Q: What are the target and the starting binder?

A: The target is an acyl carrier protein from Chloroflexota: METIEKLQKILQDVFDDETLVIDEHTSAEDIAEWDSFSHIHLCAAVEKEFGIRMTTEQAIRVKSIQDFLRIIEENHSGTL

The binder is a nanobody, which starts as: DVQLVESGGGLVQPGGSLRLSCAASGRTFSDYSTGWFRQAPGKEREFVVAISRSGRTFDAVSLEGRFTISRDNAKNTVYLQINSLRPEDTAVYYCASARGPGFVGSGFIDDLFYWGQGTLVTVSS

In silico complex, binder last:
């Protein structure tokens, strides 16, 4: 399963909307239920799914799916 | 002005329970998500539990379901029920309310919420 497909399922669960479809440009402005608390929920779900830790700075800078994709790649490629 | 006032903190024995309250003025809790954070001495403030505008709840996985949030819209009050208290639950507990209906990134977590002054929970060993 591609990373973006996994993110779509996470967002569908967090926002309780199985019809939600995303792309890399989807942002909090596109989703009314995406507020500061659901953002915490979303970041925690991403950490769990991909086995990563996000610093507070990383978490509060995420504005779009593209930002999640970048953080996921950086955490996996940064082991060296 | 939005003001959040926590109450219900105190000294409890391990295995005990407490209910914390957070009363709001200057906004209606049902219009914004609300939650609880805590901060133990020398540690970062950490997320505990939240309730959405629609009433959905989300808690920190590490707390093993011992923390339950509820909201009484008629009283404009949010509660935190803490069960099976452990010494590591000793902390100042903060009520927080999302500043807006959306998410706007910030450099600091303090800017994302309105905060209460906190209430101290001490679990004796």
């Amino acid at each position: 399963m591609e990373t973006i497909e996994k993110l779509q399922k996470i967002l569908q669960d967090v926002f309780d909307d199985e019809t939600l479809v995303i792309d890399e440009h989807t942002s909090a402005e596109d989703i009314a239920e995406w507020d500061s608390f659901s953002h915490i929920h979303l970041c925690a779900a991403v950490e769990k799914e991909f086995g990563i830790r996000m610093t507070t700075e990383q978490a509060i800078r995420v504005k779009s799916i593209q930002d999640f994709l970048r953080i996921i790649e950086e955490n996996h490629s940064g082991t060296l | 002005d939005v003001q959040l006032v926590e109450s219900g903190g105190g000294l409890v024995q391990p295995g005990g329970s407490l209910r914390l309250s957070c009363a709001a003025s200057g906004r209606t809790f049902s219009d914004y998500s609300t939650g609880w954070f805590r901060q133990a001495p020398g540690k970062e403030r950490e997320f505990v539990v939240a309730i959405s505008r629609s009433g959905r709840t989300f808690d920190a996985v590490s707390l093993e379901g011992r923390f339950t949030i509820s909201r009484d819209n008629a009283k404009n009050t949010v509660y935190l029920q803490i069960n099976s208290l452990r010494p590591e639950d000793t902390a100042v507990y903060y009520c927080a309310s999302a500043r807006g209906p959306g998410f706007v990134g910030s450099g600091f977590i303090d800017d994302l919420f309105y905060w209460g002054q906190g209430t101290l929970v001490t679990v004796s060993s």

Numbering is sequential along each chain, not by an antibody scheme. All structures and outcomes here are model predictions, untested by experiment.

Q: Where does the nanobody sit?

A: It covers the target's helical stretch around S36, F37, I40 and H41. The binder's framework residues F37 and F47, with F58 in CDR2 and F113 in CDR3, lie against this patch. Its R53 forms a salt bridge with target E33, and its F103 reaches target W34 and I60. Each design mutates the parent, meaning the best binder so far.

Q: What does A96F do at the base of CDR3?

A: It is disfavored by the calculation. The new ring rests against target F37, which alanine only grazed, but the pose shifts. The binder's F37 loses target F37 and I40, and its F47 loses I40. Despite gains elsewhere, the added bulk seems to displace useful framework packing.

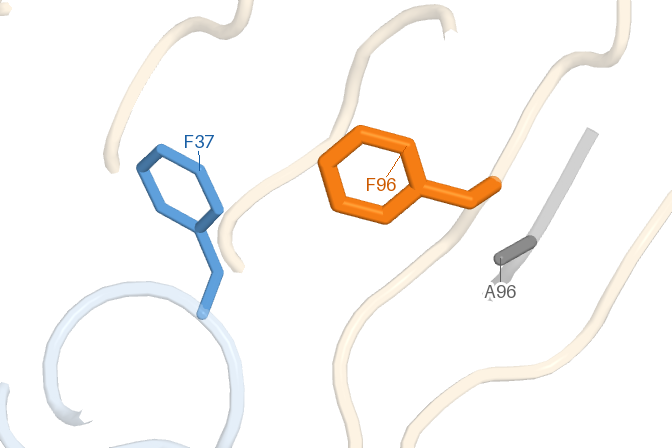
A96F beside target F37, with the old side chain gray, the new one orange and target residues blue. Each close-up shows one of several predicted models, with close polar atoms joined by dashes; only those that persist from model to model count as bonds in the text.

Q: And S33G in CDR1?

A: That is expected to hurt. Serine hydrogen-bonds to target D35 and lies against target F37. Glycine gives up the bond and most of the packing, suggesting that the small hydroxyl side chain suits this spot.

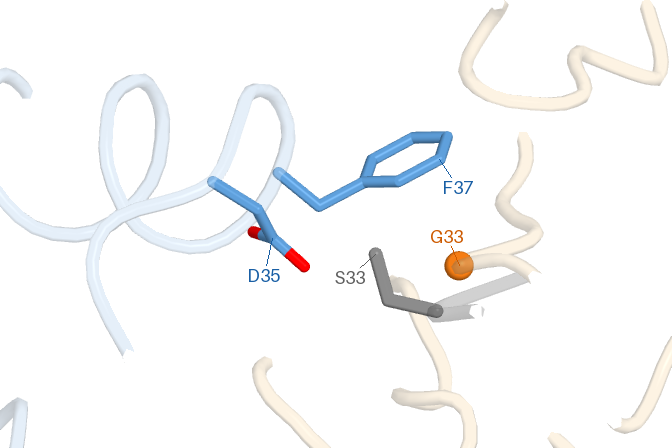
S33G with target D35 and F37.

Q: How does R56K in CDR2 fare?

A: It comes out level in the prediction, so the parent stays. Like arginine, lysine hydrogen-bonds to the target backbone at D13 and V14 and touches D16. It adds a salt bridge to D16 without evident benefit.

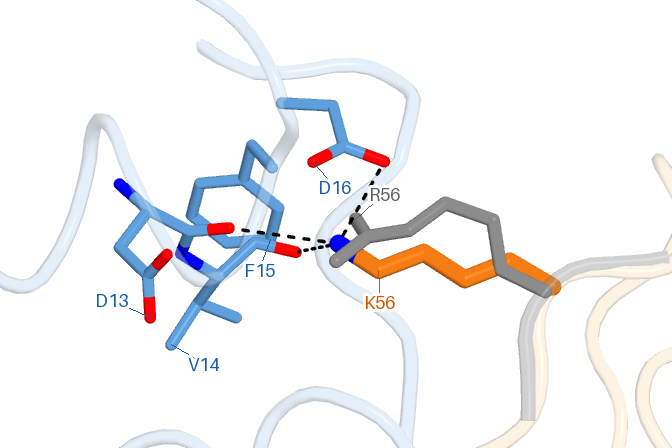
R56K with target D13, V14, F15 and D16.

Q: What about G102S in CDR3?

A: The calculation has no real preference, and glycine stays. Both residues only skim target W34 and D35. Binder R53 gains a hydrogen bond to the target's A32 backbone while binder F103 loses target A28, perhaps an even trade.

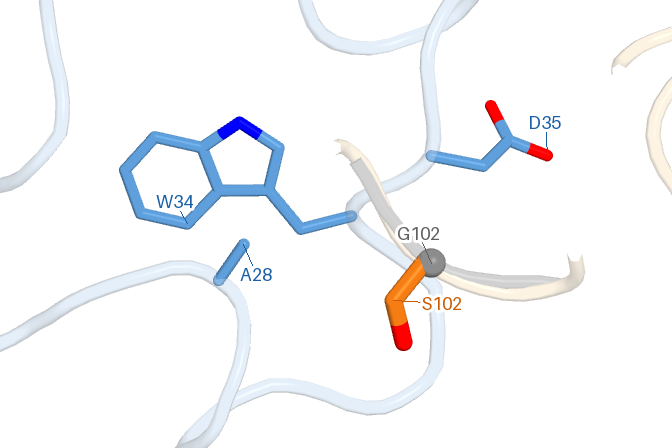
G102S with target A28, W34 and D35.

Q: What happens with F58I in CDR2?

A: It is expected to be a much weaker binder. Phenylalanine covers target I40 and H41, whereas isoleucine keeps only H41. Binder F103 also loses target A28 and W34. Being hydrophobic is apparently not enough here; the ring's reach probably matters.

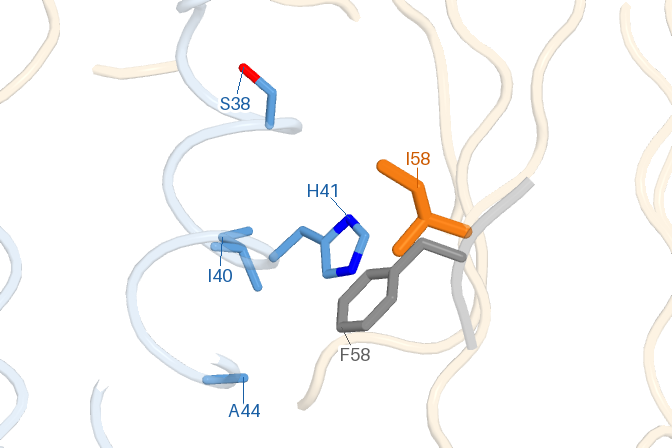
F58I with target S38, I40, H41 and A44.

Q: Suppose R56N is combined with A98M, F103Y and G105Y in CDR3?

A: The design falls far behind in the prediction. Y103 hydrogen-bonds to target H39 and the I60 backbone, M98 meets target D35, S36 and F37, and Y105 reaches target K63. However, position 56 loses its bonds to the target's D13 and V14 backbone, and position 103 its backbone bond to target W34. Those losses may outweigh the gains, but no mutation can be singled out.

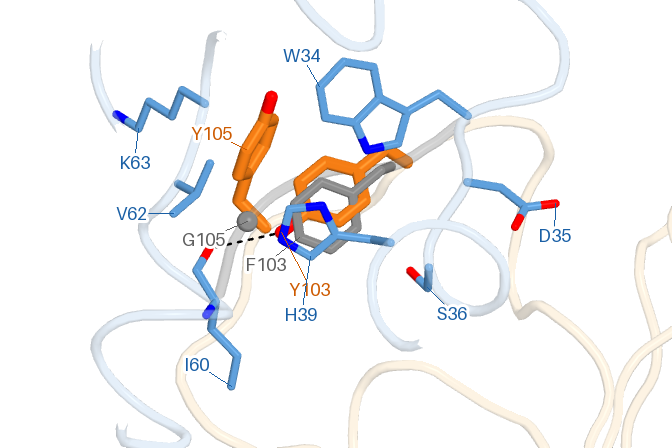
F103Y and G105Y with target W34, D35, S36, H39, I60, V62 and K63.

Q: Does F108W in CDR3 change anything?

A: It is expected to make little difference and is not kept. Phenylalanine brushes target I60, and tryptophan brushes both E57 and I60. The larger ring seems to find little to bury at this edge.

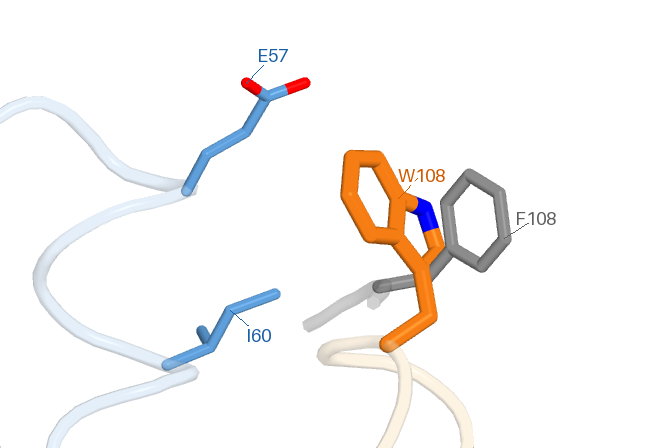
F108W with target E57 and I60.

Q: How about F58W, A98L, G100E and F103L together?

A: The calculation disfavors them. The pose shifts, and W58 leaves target I40, instead touching S38 and H41 and bonding to the V14 backbone. L103 trades the phenylalanine's broad contact for backbone bonds to target S36. L98 meets target D35, while E100 finds no lasting partner. Lost hydrophobic coverage is a plausible cause, though the effects cannot be separated.

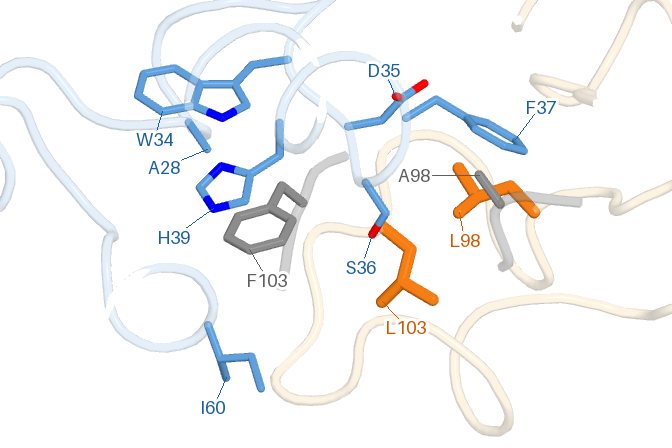
F103L and A98L with target A28, W34, D35, S36, F37, H39 and I60.

Q: And G100T alone, in CDR3?

A: It is neither favored nor disfavored, so the parent stands. Glycine just grazes target D35, and threonine makes no persistent contact. Binder R56 loses its bond to target D13 and binder F58 gains target S38, with no apparent net effect.

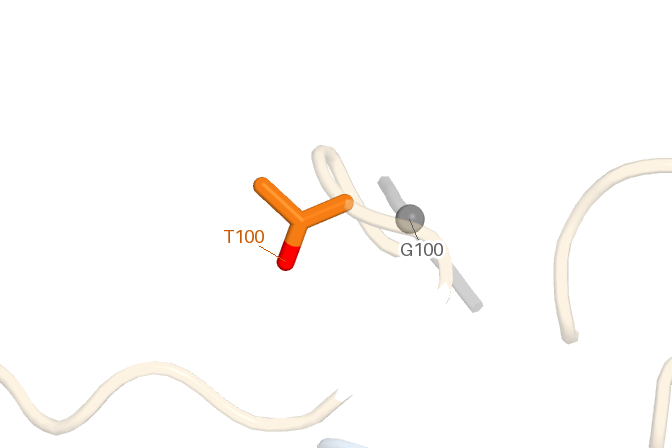
G100T, with no target residue close enough to be drawn.

Q: What comes of S33K and G35W in CDR1, with A98H and F113Q in CDR3?

A: They are strongly disfavored by the calculation. It cannot place this binder with confidence, so the new contacts are unknown. All four original residues border target F37. Crowding that ring while removing binder F113's packing could explain the result, but that is an inference about the whole set.

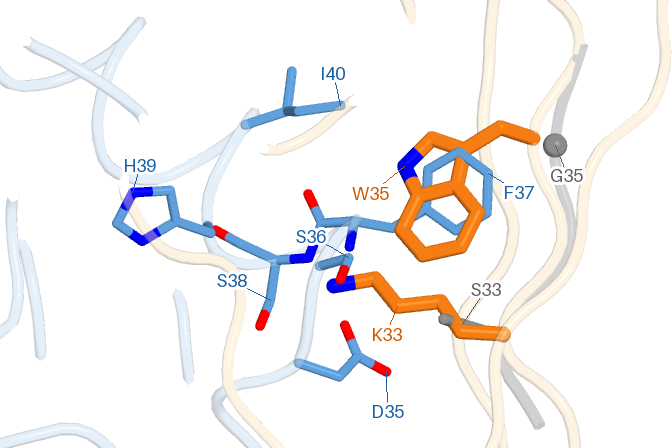
S33K and G35W, laid onto the parent's pose, with target D35, S36, F37, S38, H39 and I40.

Q: What does R56F do in CDR2?

A: It comes out behind in the prediction. The ring still touches target D16 but cannot donate hydrogen bonds to the backbone at D13 and V14. Since lysine held level, this position seems to prefer a long, positively charged donor.

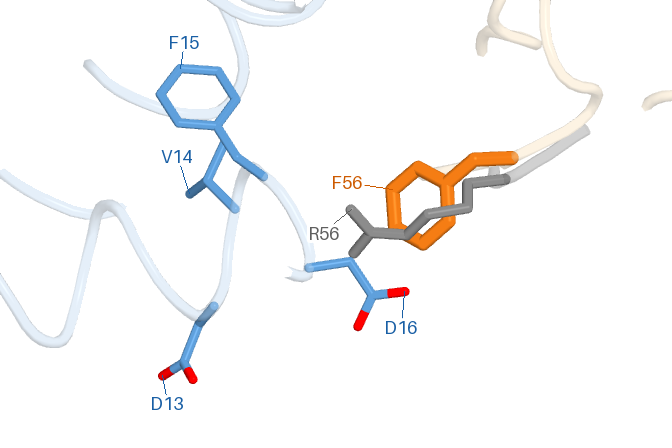
R56F with target D13, V14, F15 and D16.

Q: And F113Y in CDR3?

A: It is expected to help, and it becomes the parent. Tyrosine keeps the ring against target S36 and F37, gives up I40, and adds a hydrogen bond to the S36 backbone, plausibly the source of the gain. The loop's contacts also rearrange: binder A98 and V104 meet target D35, and binder P101 meets target A32. Binder F103 loses target A28 and its backbone bond to W34, and is left at the fringe.

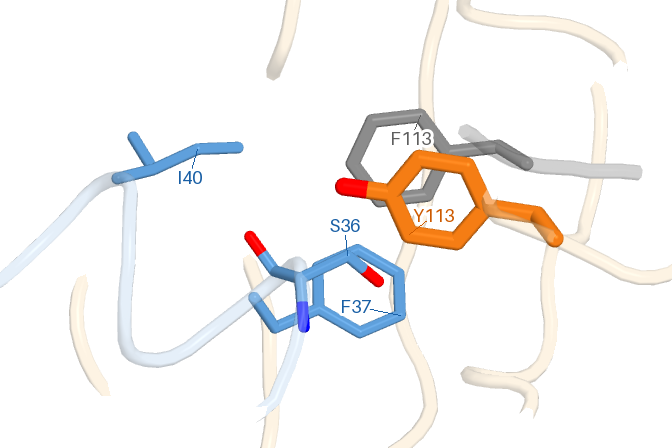
F113Y with target S36, F37 and I40.

Q: From that parent, what about T34P in CDR1, R53K in CDR2, and F103G and Y113F in CDR3?

A: A much weaker binder is expected. Position 113 regains target I40 but loses the bond to S36, and K53 fails to keep the salt bridge with target E33. P34 grazes target F37 as threonine did, and G103 has no stable contact. Binder F58 also loses target I40. The reversal at 113 probably contributes, though its share is unknown.

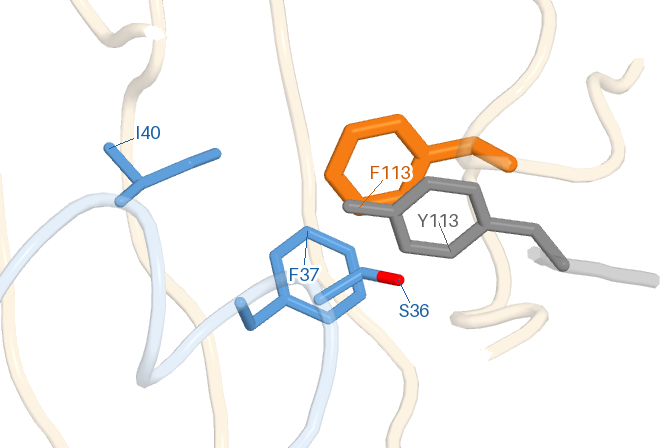
Y113F with target S36, F37 and I40.

Q: And T34M with the CDR3 mutations F103Q, G105D and G107T?

A: This design comes out ahead in the prediction, and all four mutations carry forward. Where glycine made only slight contact, D105 lies against target R61 and K63, a sensible setting for a negative charge, although no salt bridge is predicted. M34, Q103 and T107 touch the target only lightly, like their predecessors. Binder S106 gains a backbone hydrogen bond with target I60, binder L112 moves against I60, and binder V104 meets target W34. CDR3 may be better seated, but the credit belongs to the set.

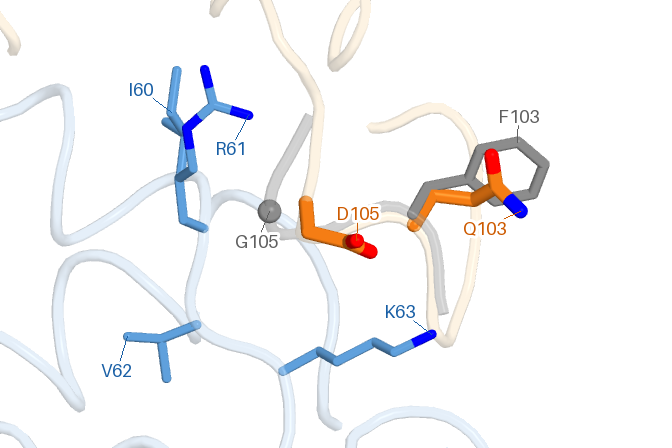
G105D and F103Q with target I60, R61, V62 and K63.

Q: What does F58D do in CDR2 of this parent?

A: It is expected to hurt badly. The ring now spans target I40, H41 and A44, while aspartate retains only H41. The binder's G102 also loses its backbone bond to target W34. A short, charged side chain is probably poor cover for this largely nonpolar patch.

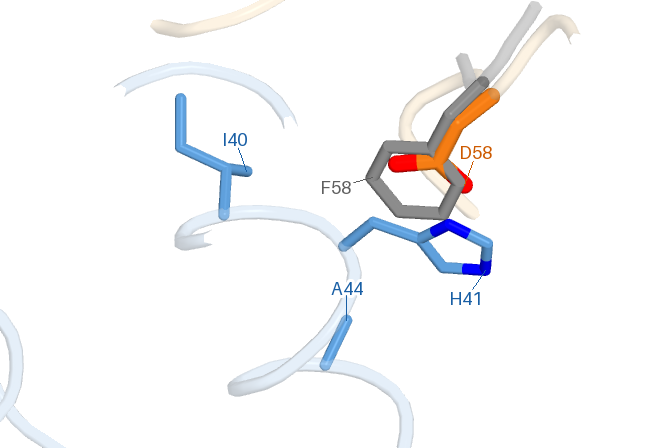
F58D with target I40, H41 and A44.

Q: And S106P in CDR3?

A: The calculation strongly disfavors it. Proline touches target I60, but serine's backbone hydrogen bond to that residue disappears. Binder L112 loses I60 too, and binder V104 loses target K63. Proline lacks an amide hydrogen and restricts the backbone, and either could unseat the loop.

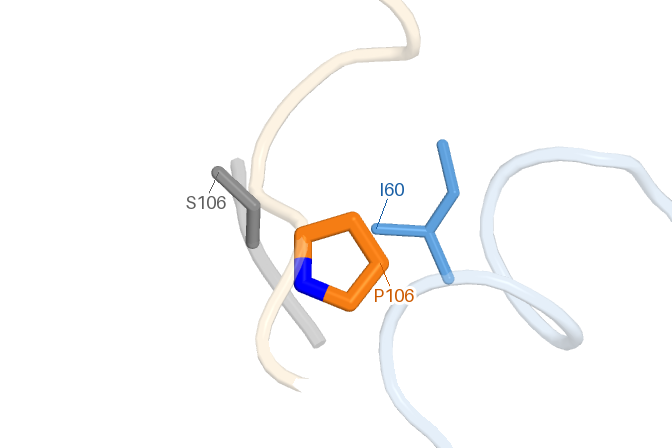
S106P with target I60.

Q: Which design is best overall?

A: The one carrying T34M, F103Q, G105D, G107T and F113Y. It is expected to be a much stronger binder than the start, and its interface is predicted with confidence.

Its sequence is: DVQLVESGGGLVQPGGSLRLSCAASGRTFSDYSMGWFRQAPGKEREFVVAISRSGRTFDAVSLEGRFTISRDNAKNTVYLQINSLRPEDTAVYYCASARGPGQVDSTFIDDLYYWGQGTLVTVSS

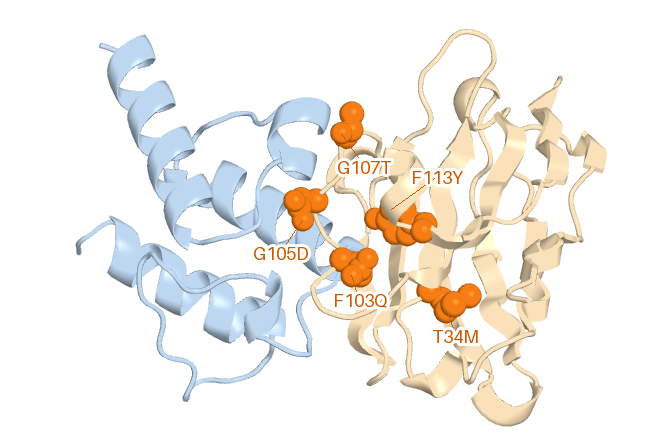
The final complex, with the target pale blue, the binder pale orange and side chains that differ from the start as orange spheres.

Q: What does this target want from a binder?

A: The predictions favor aromatic cover over the target's F37, I40, H41 and A44, supplied by the binder's F37, F47, F58 and Y113. Phenylalanine is preferred at 58, and tyrosine at 113, where it also bonds to the target's S36 backbone.

Around that core, they favor the binder's small S33 for target D35, and arginine or lysine at 56 for the target's D13 and V14 backbone. The best design also pairs its R53 with target E33, sets its D105 beside target R61 and K63, and links its G102 and S106 backbone to target W34 and I60.

They argue against a bulky ring at binder position 96, glycine at 33, phenylalanine at 56, isoleucine or aspartate at 58, and proline at 106. The single substitutions at 100, 102 and 108 offer no predicted gain.